# Design review of a minibinder against a YkgJ family cysteine cluster protein

The binder covers a surface built mostly from loops on the YkgJ family cysteine cluster protein of Caldicellulosiruptor. It takes in a stretch rich in cysteine and glycine, a histidine-proline-leucine segment, and a hydrophobic patch to which helices also contribute.

Target sequence: MPSSILFNIPRHACLNCGACCGPVLATKSEIETVKRYVENSISQEEQKRLLSQKKHPLVCPYRDIQMKKCAIYPVRPLICRLFGVVKEMECKYGNSYELDGESFLSPHEEYFFLPNFLKGR

Starting design, 89 residues: GPKVEDIVFKKYRLKKLFNDPRIDLMIIIYAVEQLLNNDFDGDLSSDVRRELRRILRLASRLLEREDYDKDRIDRAFERLMRIIMRVYN

Computed backbone of the complex, before any changes:
């Protein structure tokens, strides 16, 4: 699915609290984009550091607990960009936009849980 | 790390966005599979692994039968969260 740029989604400045960084549903195209980003833009040392952070299985593997940020922020799937923007995806730090999040989903695309592409060994 | 409340909140947000009654069961199945498949250090006892497989079978059957009984799903999720709390204390 296209990024937030393609639909002029209002920008929401993430405060990096991590509350939204759980299981992520994404299209095949978004998943491939994340895979390439991890392979091409995250060093092996950084991937090992991220993997060394023991995380609850319902926490996104790309949530960097030590640095309090998303390690794949530039290529976040669409669903991750909707928090604080659409009424269905509330951000704890306020966003009263009354947009219907379903208008951003492709009705014919299949969604899968985003895999962990980080390699530590 | 994230609190139990945050995990429940994330679950409801996905359910709202996709408007899909399967989401709760899919999340349970996903989490159990992550626990079982990523226990590289052998931290899970045989009893815990057996309990996880029971949760997996229950959630899978409910999903296959399209049986979205809230009480059964909530109990399965509660059992899963207790295991997670023991492991990730």
């Amino acid at each position: 699915m296209p990024s937030s740029i393609l639909f002029n989604i209002p920008r929401h400045a993430c405060l990096n609290c991590g509350a939204c960084c759980g299981p992520v549903l994404a299209t095949k195209s978004e998943i491939e984009t994340v895979k390439r980003y991890v392979e091409n833009s995250i060093s092996q040392e950084e991937q090992k550091r991220l993997l060394s952070q023991k995380k609850h299985p319902l926490v996104c593997p790309y949530r960097d607990i030590q640095m309090k940020k998303c390690a794949i922020y530039p290529v976040r799937p669409l669903i991750c960009r909707l928090f604080g923007v659409v009424k269905e995806m509330e951000c704890k730090y306020g966003n009263s936009y009354e947009l219907d999040g379903e208008s951003f989903l492709s009705p014919h695309e299949e969604y899968f849980f985003l895999p962990n592409f980080l390699k530590g060994r | 790390g994230p609190k139990v409340e945050d995990i429940v909140f994330k679950k409801y947000r996905l359910k709202k966005l996709f408007n899909d009654p399967r989401i709760d069961l899919m999340i349970i199945i996903y989490a159990v599979e992550q626990l079982l498949n990523n226990d590289f250090d052998g931290d899970l006892s045989s009893d815990v692994r057996r309990e996880l497989r029971r949760i997996l079978r229950l959630a899978s059957r409910l999903l296959e039968r399209e049986d979205y009984d809230k009480d059964r799903i909530d109990r399965a999720f509660e059992r899963l969260m207790r295991i997670i709390m023991r492991v990730y204390n």

All structures and binding changes here are computed, and none is confirmed by measurement. Each trial edits the current lead, initially the starting design. Residues belong to the binder unless marked as the target's.

Trial 1. Benchmarked against the current lead, p.Leu14Glu + p.Asn19Gln ranks far lower for predicted binding. In the lead, Leu14 on helix 1 grazes target Pro23 and Ile79, while loop residue Asn19 just reaches target Glu102. The variant cannot be placed reliably. A charge beside nonpolar residues is a plausible cost, though neither edit is tested alone.

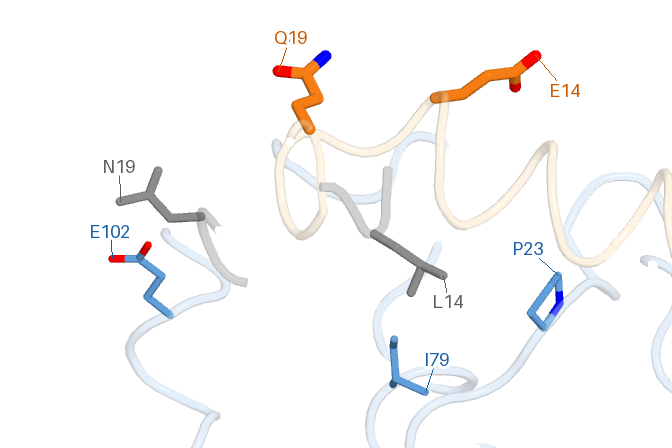
The p.Leu14Glu + p.Asn19Gln variant is laid onto the lead's pose, with old side chains gray, new ones orange, and target Pro23, Ile79 and Glu102 blue. Here and below, any dashes link polar atoms that lie close in one sampled model; the text follows the consensus of the predictions, so the two can differ.

Trial 2. For p.Phe18Ile + p.Tyr30Trp, modelled binding is weaker than the current lead's. Phe18 on helix 1 rests against target Leu25, Ile79, Leu105 and Tyr111, of which isoleucine keeps only Ile79 and Tyr111. On helix 2, Trp30 retains target Pro23 and Phe113 and adds Leu58, and the binder shifts position. Thinner coverage of the hydrophobic patch may outweigh the gains.

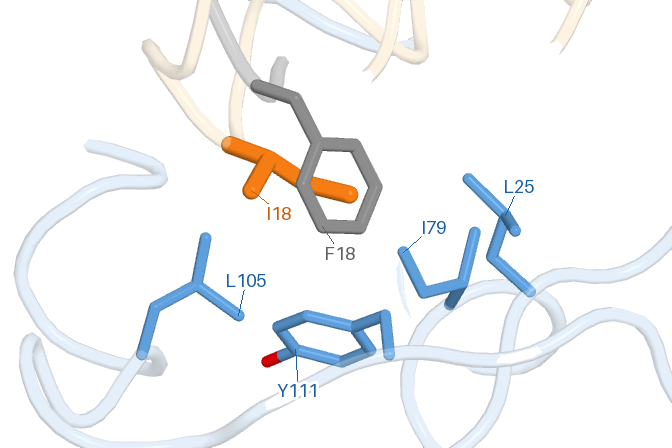
The p.Phe18Ile edit is shown with target Leu25, Ile79, Leu105 and Tyr111.

Trial 3. The p.Lys16Arg + p.Ala31Asn variant shows sharply reduced computed binding. In the lead, Lys16 on helix 1 meets target Glu88, and Ala31 on helix 2 meets target Leu58. No dependable arrangement emerges for the variant. Arginine preserves the charge, so suspicion falls on the larger, polar asparagine facing a leucine.

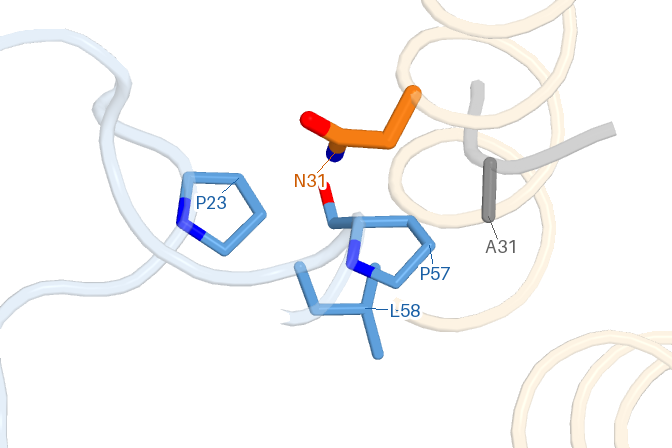
The p.Ala31Asn edit is shown with target Pro23, Pro57 and Leu58.

Trial 4. Against the current lead, p.Leu14Phe + p.Phe18Ala ranks much lower for predicted binding. The pair moves an aromatic ring one turn along helix 1, leaving a methyl group where Phe18 spans the hydrophobic patch. The new contacts are uncertain, but the relocated ring apparently cannot substitute.

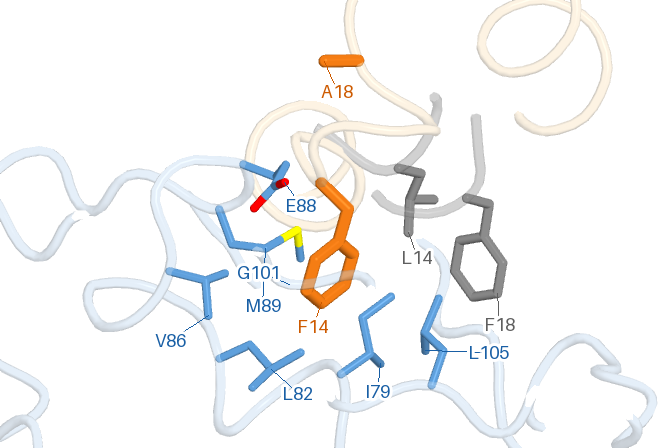
The p.Leu14Phe + p.Phe18Ala variant is overlaid on the lead's pose near target Ile79, Leu82, Met89 and Leu105.

Trial 5. With p.Lys10Val, binding is predicted to be stronger than the current lead's. Lys10 on helix 1 lies along target Cys20, Cys21 and Gly22. Valine keeps Cys20 and Gly22, while binder Leu17 loses target Ile79 and Leu82. These contacts do not explain the gain, though this uncharged stretch may prefer a neutral partner. The edit is carried forward.

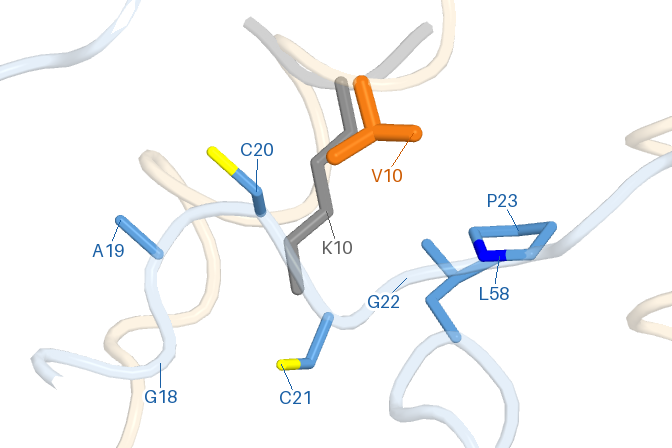
The p.Lys10Val edit is shown beside target Cys20, Cys21, Gly22 and Pro23.

Trial 6. The p.Lys16Gln variant shows reduced modelled binding. Glutamine still touches target Glu88, so the likely cost is the loss of a positive charge near that acid. Ile7 also parts from target His56.

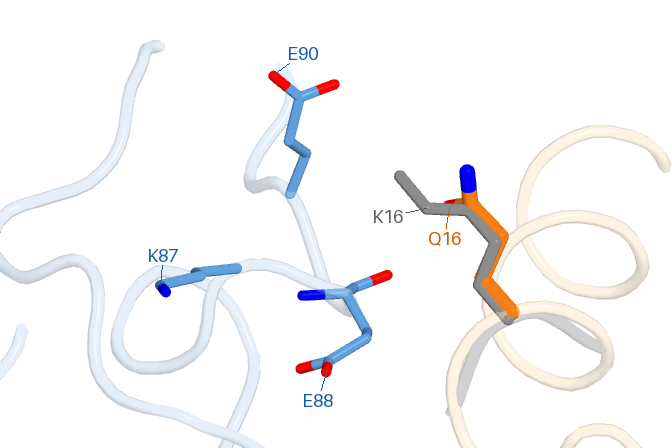
The p.Lys16Gln edit is shown with target Lys87, Glu88 and Glu90.

Trial 7. Compared with the current lead, p.Tyr30Gln ranks lower for predicted binding. Tyrosine touches both Pro23 and Phe113 of the target, whereas glutamine reaches only Phe113. Aromatic rings stack well on proline, which a flexible amide probably cannot match.

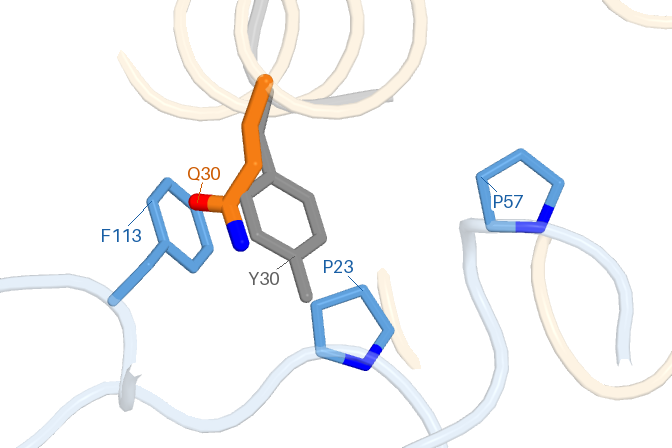
The p.Tyr30Gln edit is shown with target Pro23, Pro57 and Phe113.

Trial 8. For p.Phe18Val + p.Tyr88Phe, computed binding is far weaker than the current lead's. Val18 holds target Leu25 but gives up Ile79, Leu105 and Tyr111. On helix 4, Phe88 keeps the tyrosine's contacts with target Lys55, His56 and Pro57, making the smaller side chain at position 18 the likelier cause.

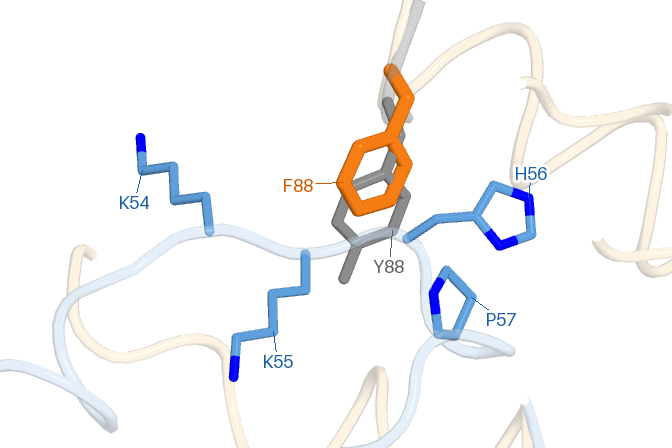
The p.Tyr88Phe edit is shown with target Lys54, Lys55, His56 and Pro57.

Trial 9. The p.Leu17Arg + p.Leu35Val variant shows greatly reduced predicted binding. In the lead, Leu17 on helix 1 sits among target Glu88, Met89, Gly101 and Leu105, and Leu35 on helix 2 covers target Pro57. The variant's placement is unresolved. Burying a charge in largely nonpolar surroundings could be responsible, as could shortening residue 35.

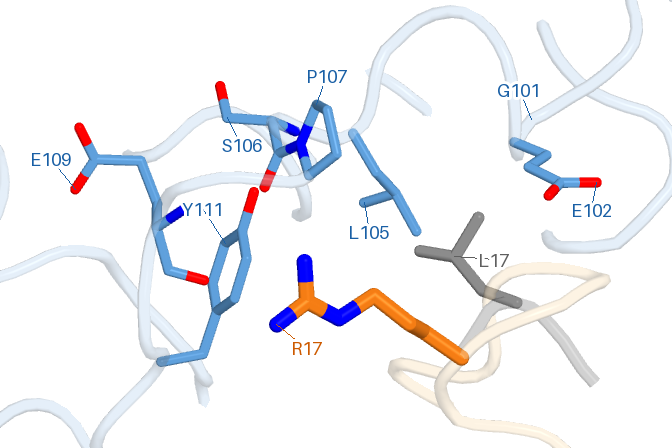
The p.Leu17Arg edit is overlaid on the lead's pose near target Gly101, Glu102, Leu105 and Tyr111.

Trial 10. Set against the current lead, p.Pro2Glu + p.Leu14Phe ranks lower for modelled binding. Pro2, in the opening loop, touches target Gly18 and Val59, while glutamate finds no lasting partner. Phe14 settles against target Pro23, Leu25, Ile79 and Phe113, where leucine makes only glancing contacts. However, Asp6 loses target Ala19 and its salt bridge to target Lys92. The losses near the binder's N terminus may outweigh the added packing.

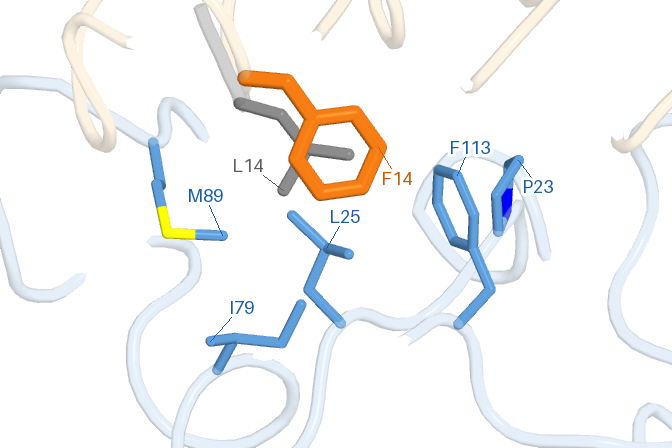
The p.Leu14Phe edit is shown with target Pro23, Leu25, Ile79, Met89 and Phe113.

Trial 11. With p.Val10Tyr + p.Leu17Phe, expected binding is stronger than the current lead's. Tyr10 keeps valine's partners, adds target Pro23 and Phe83, and hydrogen bonds to the backbone of that proline. Phe17 retains target Met89, Gly101 and Leu105 and trades Glu88 for Ile79 and Leu82. Both rings seem to fill nonpolar space, although their contributions cannot be separated. Both edits are carried forward.

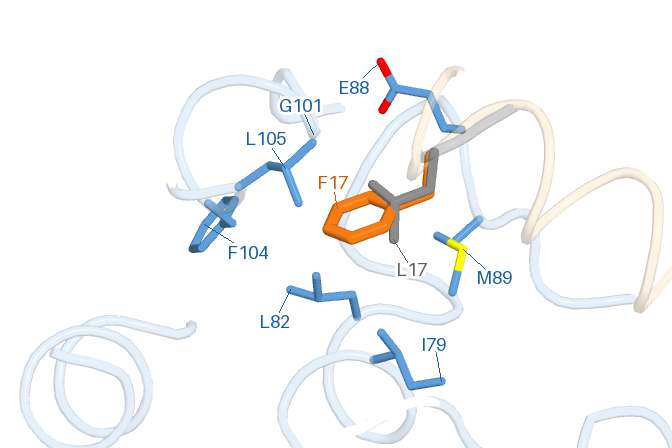
The p.Leu17Phe edit is shown with target Ile79, Leu82, Met89, Gly101 and Leu105.

Trial 12. The p.Ser45Asp variant shows essentially unchanged predicted binding. Neither side chain at this loop position steadily engages the target, and Ala31 loses target Pro57 at no evident cost. The current lead keeps serine.

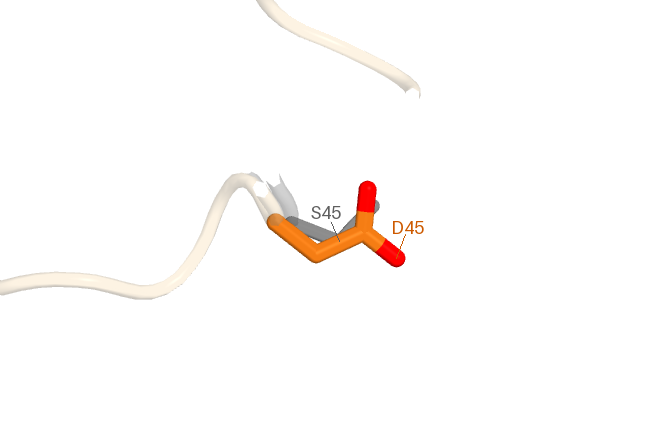
The p.Ser45Asp edit is shown with no target residue near enough to draw.

Trial 13. Benchmarked against the current lead, p.Lys16His + p.Phe18Trp ranks far lower for computed binding. No trustworthy bound structure is available to explain this. Histidine would largely remove the charge beside target Glu88, and tryptophan may be too bulky for the site Phe18 occupies.

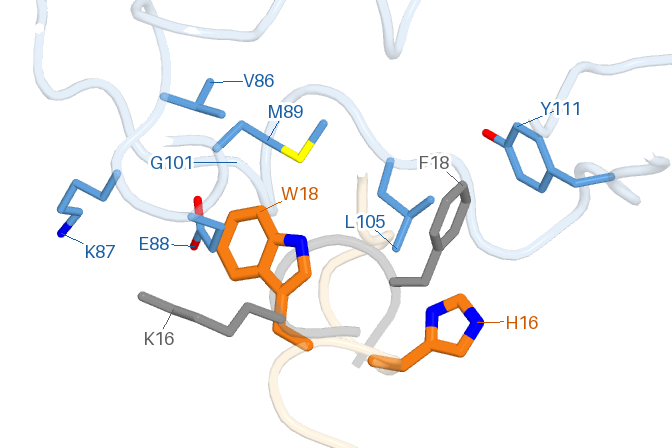
The p.Lys16His + p.Phe18Trp variant is overlaid on the lead's pose near target Glu88, Met89, Leu105 and Tyr111.

Trial 14. For p.Lys11Leu + p.Tyr30His, modelled binding is stronger than the current lead's. Lys11 on helix 1 has no stable partner, whereas leucine reaches target Pro23. His30 preserves a ring against target Pro23 and Phe113. Elsewhere, Ile7 regains target His56 and Met26 leaves target Phe113, among other shifts. Extra nonpolar cover on the proline may explain the gain, but neither edit is isolated. Both are carried forward.

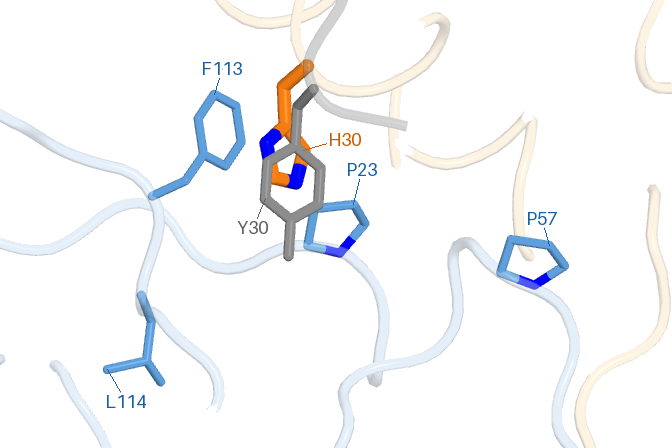
The p.Tyr30His edit is shown with target Pro23, Pro57, Phe113 and Leu114.

Trial 15. The p.Leu14Glu + p.Leu35Phe variant shows steeply reduced predicted binding. Residue 14 exchanges target Ile79 for Leu25, and residue 35 keeps target Pro57 but loses Leu58. The binder moves, with Pro2 leaving target Gly18 and Val59. As in trial 1, a carboxylate facing hydrophobic surface is a reasonable suspect.

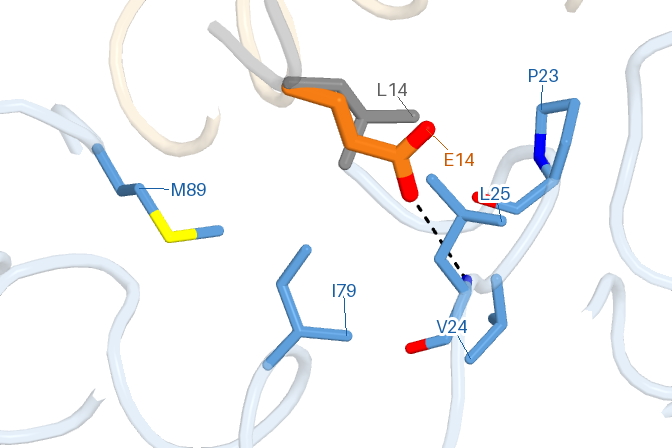
The p.Leu14Glu edit is shown with target Pro23, Val24, Leu25, Ile79 and Met89.

Trial 16. Against the current lead, p.Pro2His + p.His30Leu ranks much lower for predicted binding. His2 keeps target Val59 but not Gly18. Leu30 abandons target Pro23 and Phe113 for His56 and Leu58, and neighbouring helix 2 contacts rearrange. This fits a preference for a ring at position 30, though losing Pro2 may also matter.

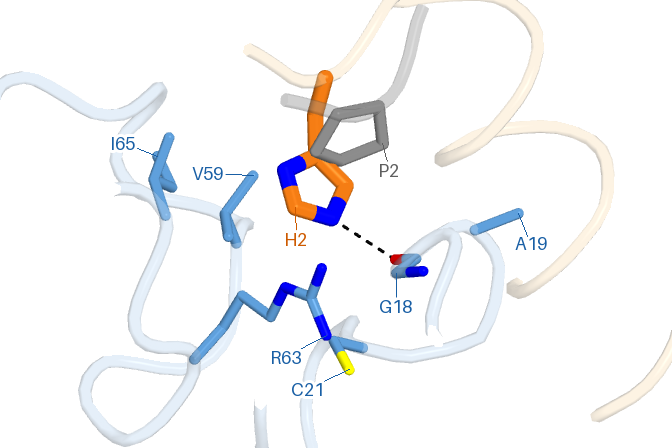
The p.Pro2His edit is shown with target Gly18, Ala19, Val59 and Ile65.

The best design overall comes from trial 14 and carries p.Lys10Tyr + p.Lys11Leu + p.Leu17Phe + p.Tyr30His. Its predicted binding is far better than the starting design's, and its interface is modelled with confidence.

Final sequence: GPKVEDIVFYLYRLKKFFNDPRIDLMIIIHAVEQLLNNDFDGDLSSDVRRELRRILRLASRLLEREDYDKDRIDRAFERLMRIIMRVYN

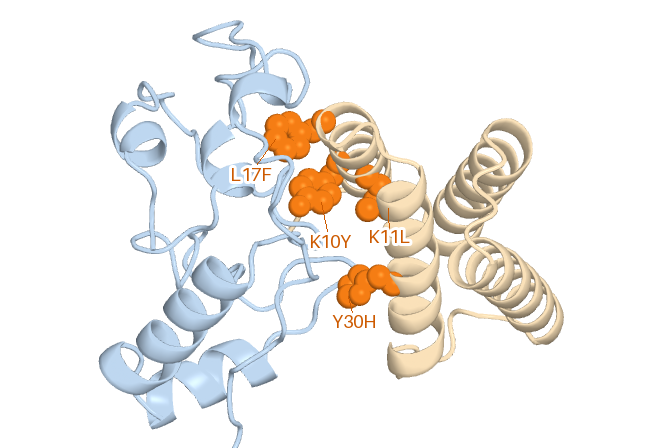
The final complex is shown with the target pale blue, the binder pale orange, and side chains that differ from the start as orange spheres.

The predictions favor a hydrophobic, aromatic face on helix 1. Tyr10 and Leu11 cover target Pro23, with the tyrosine also bonding to its backbone, while Leu14, Phe17 and Phe18 occupy the patch around target Ile79 and Leu105. At the margins, a positive Lys16 is preferred over glutamine beside target Glu88. Asp6 pairs with target Lys92 and Arg13 bonds to the backbone of target Glu90, although neither is tested by an edit.

On helix 2, the predictions favor a histidine or tyrosine ring at position 30 against target Pro23 and Phe113, with the nonpolar Ala31 and Leu35 along the target's Pro57 and Leu58 loop. Single edits argue against lysine at position 10 and glutamine at 16 or 30. Paired edits argue, less conclusively, against replacing Phe18 or Pro2, putting a charge at 14 or 17, placing a larger polar residue at 31, or resizing Leu35.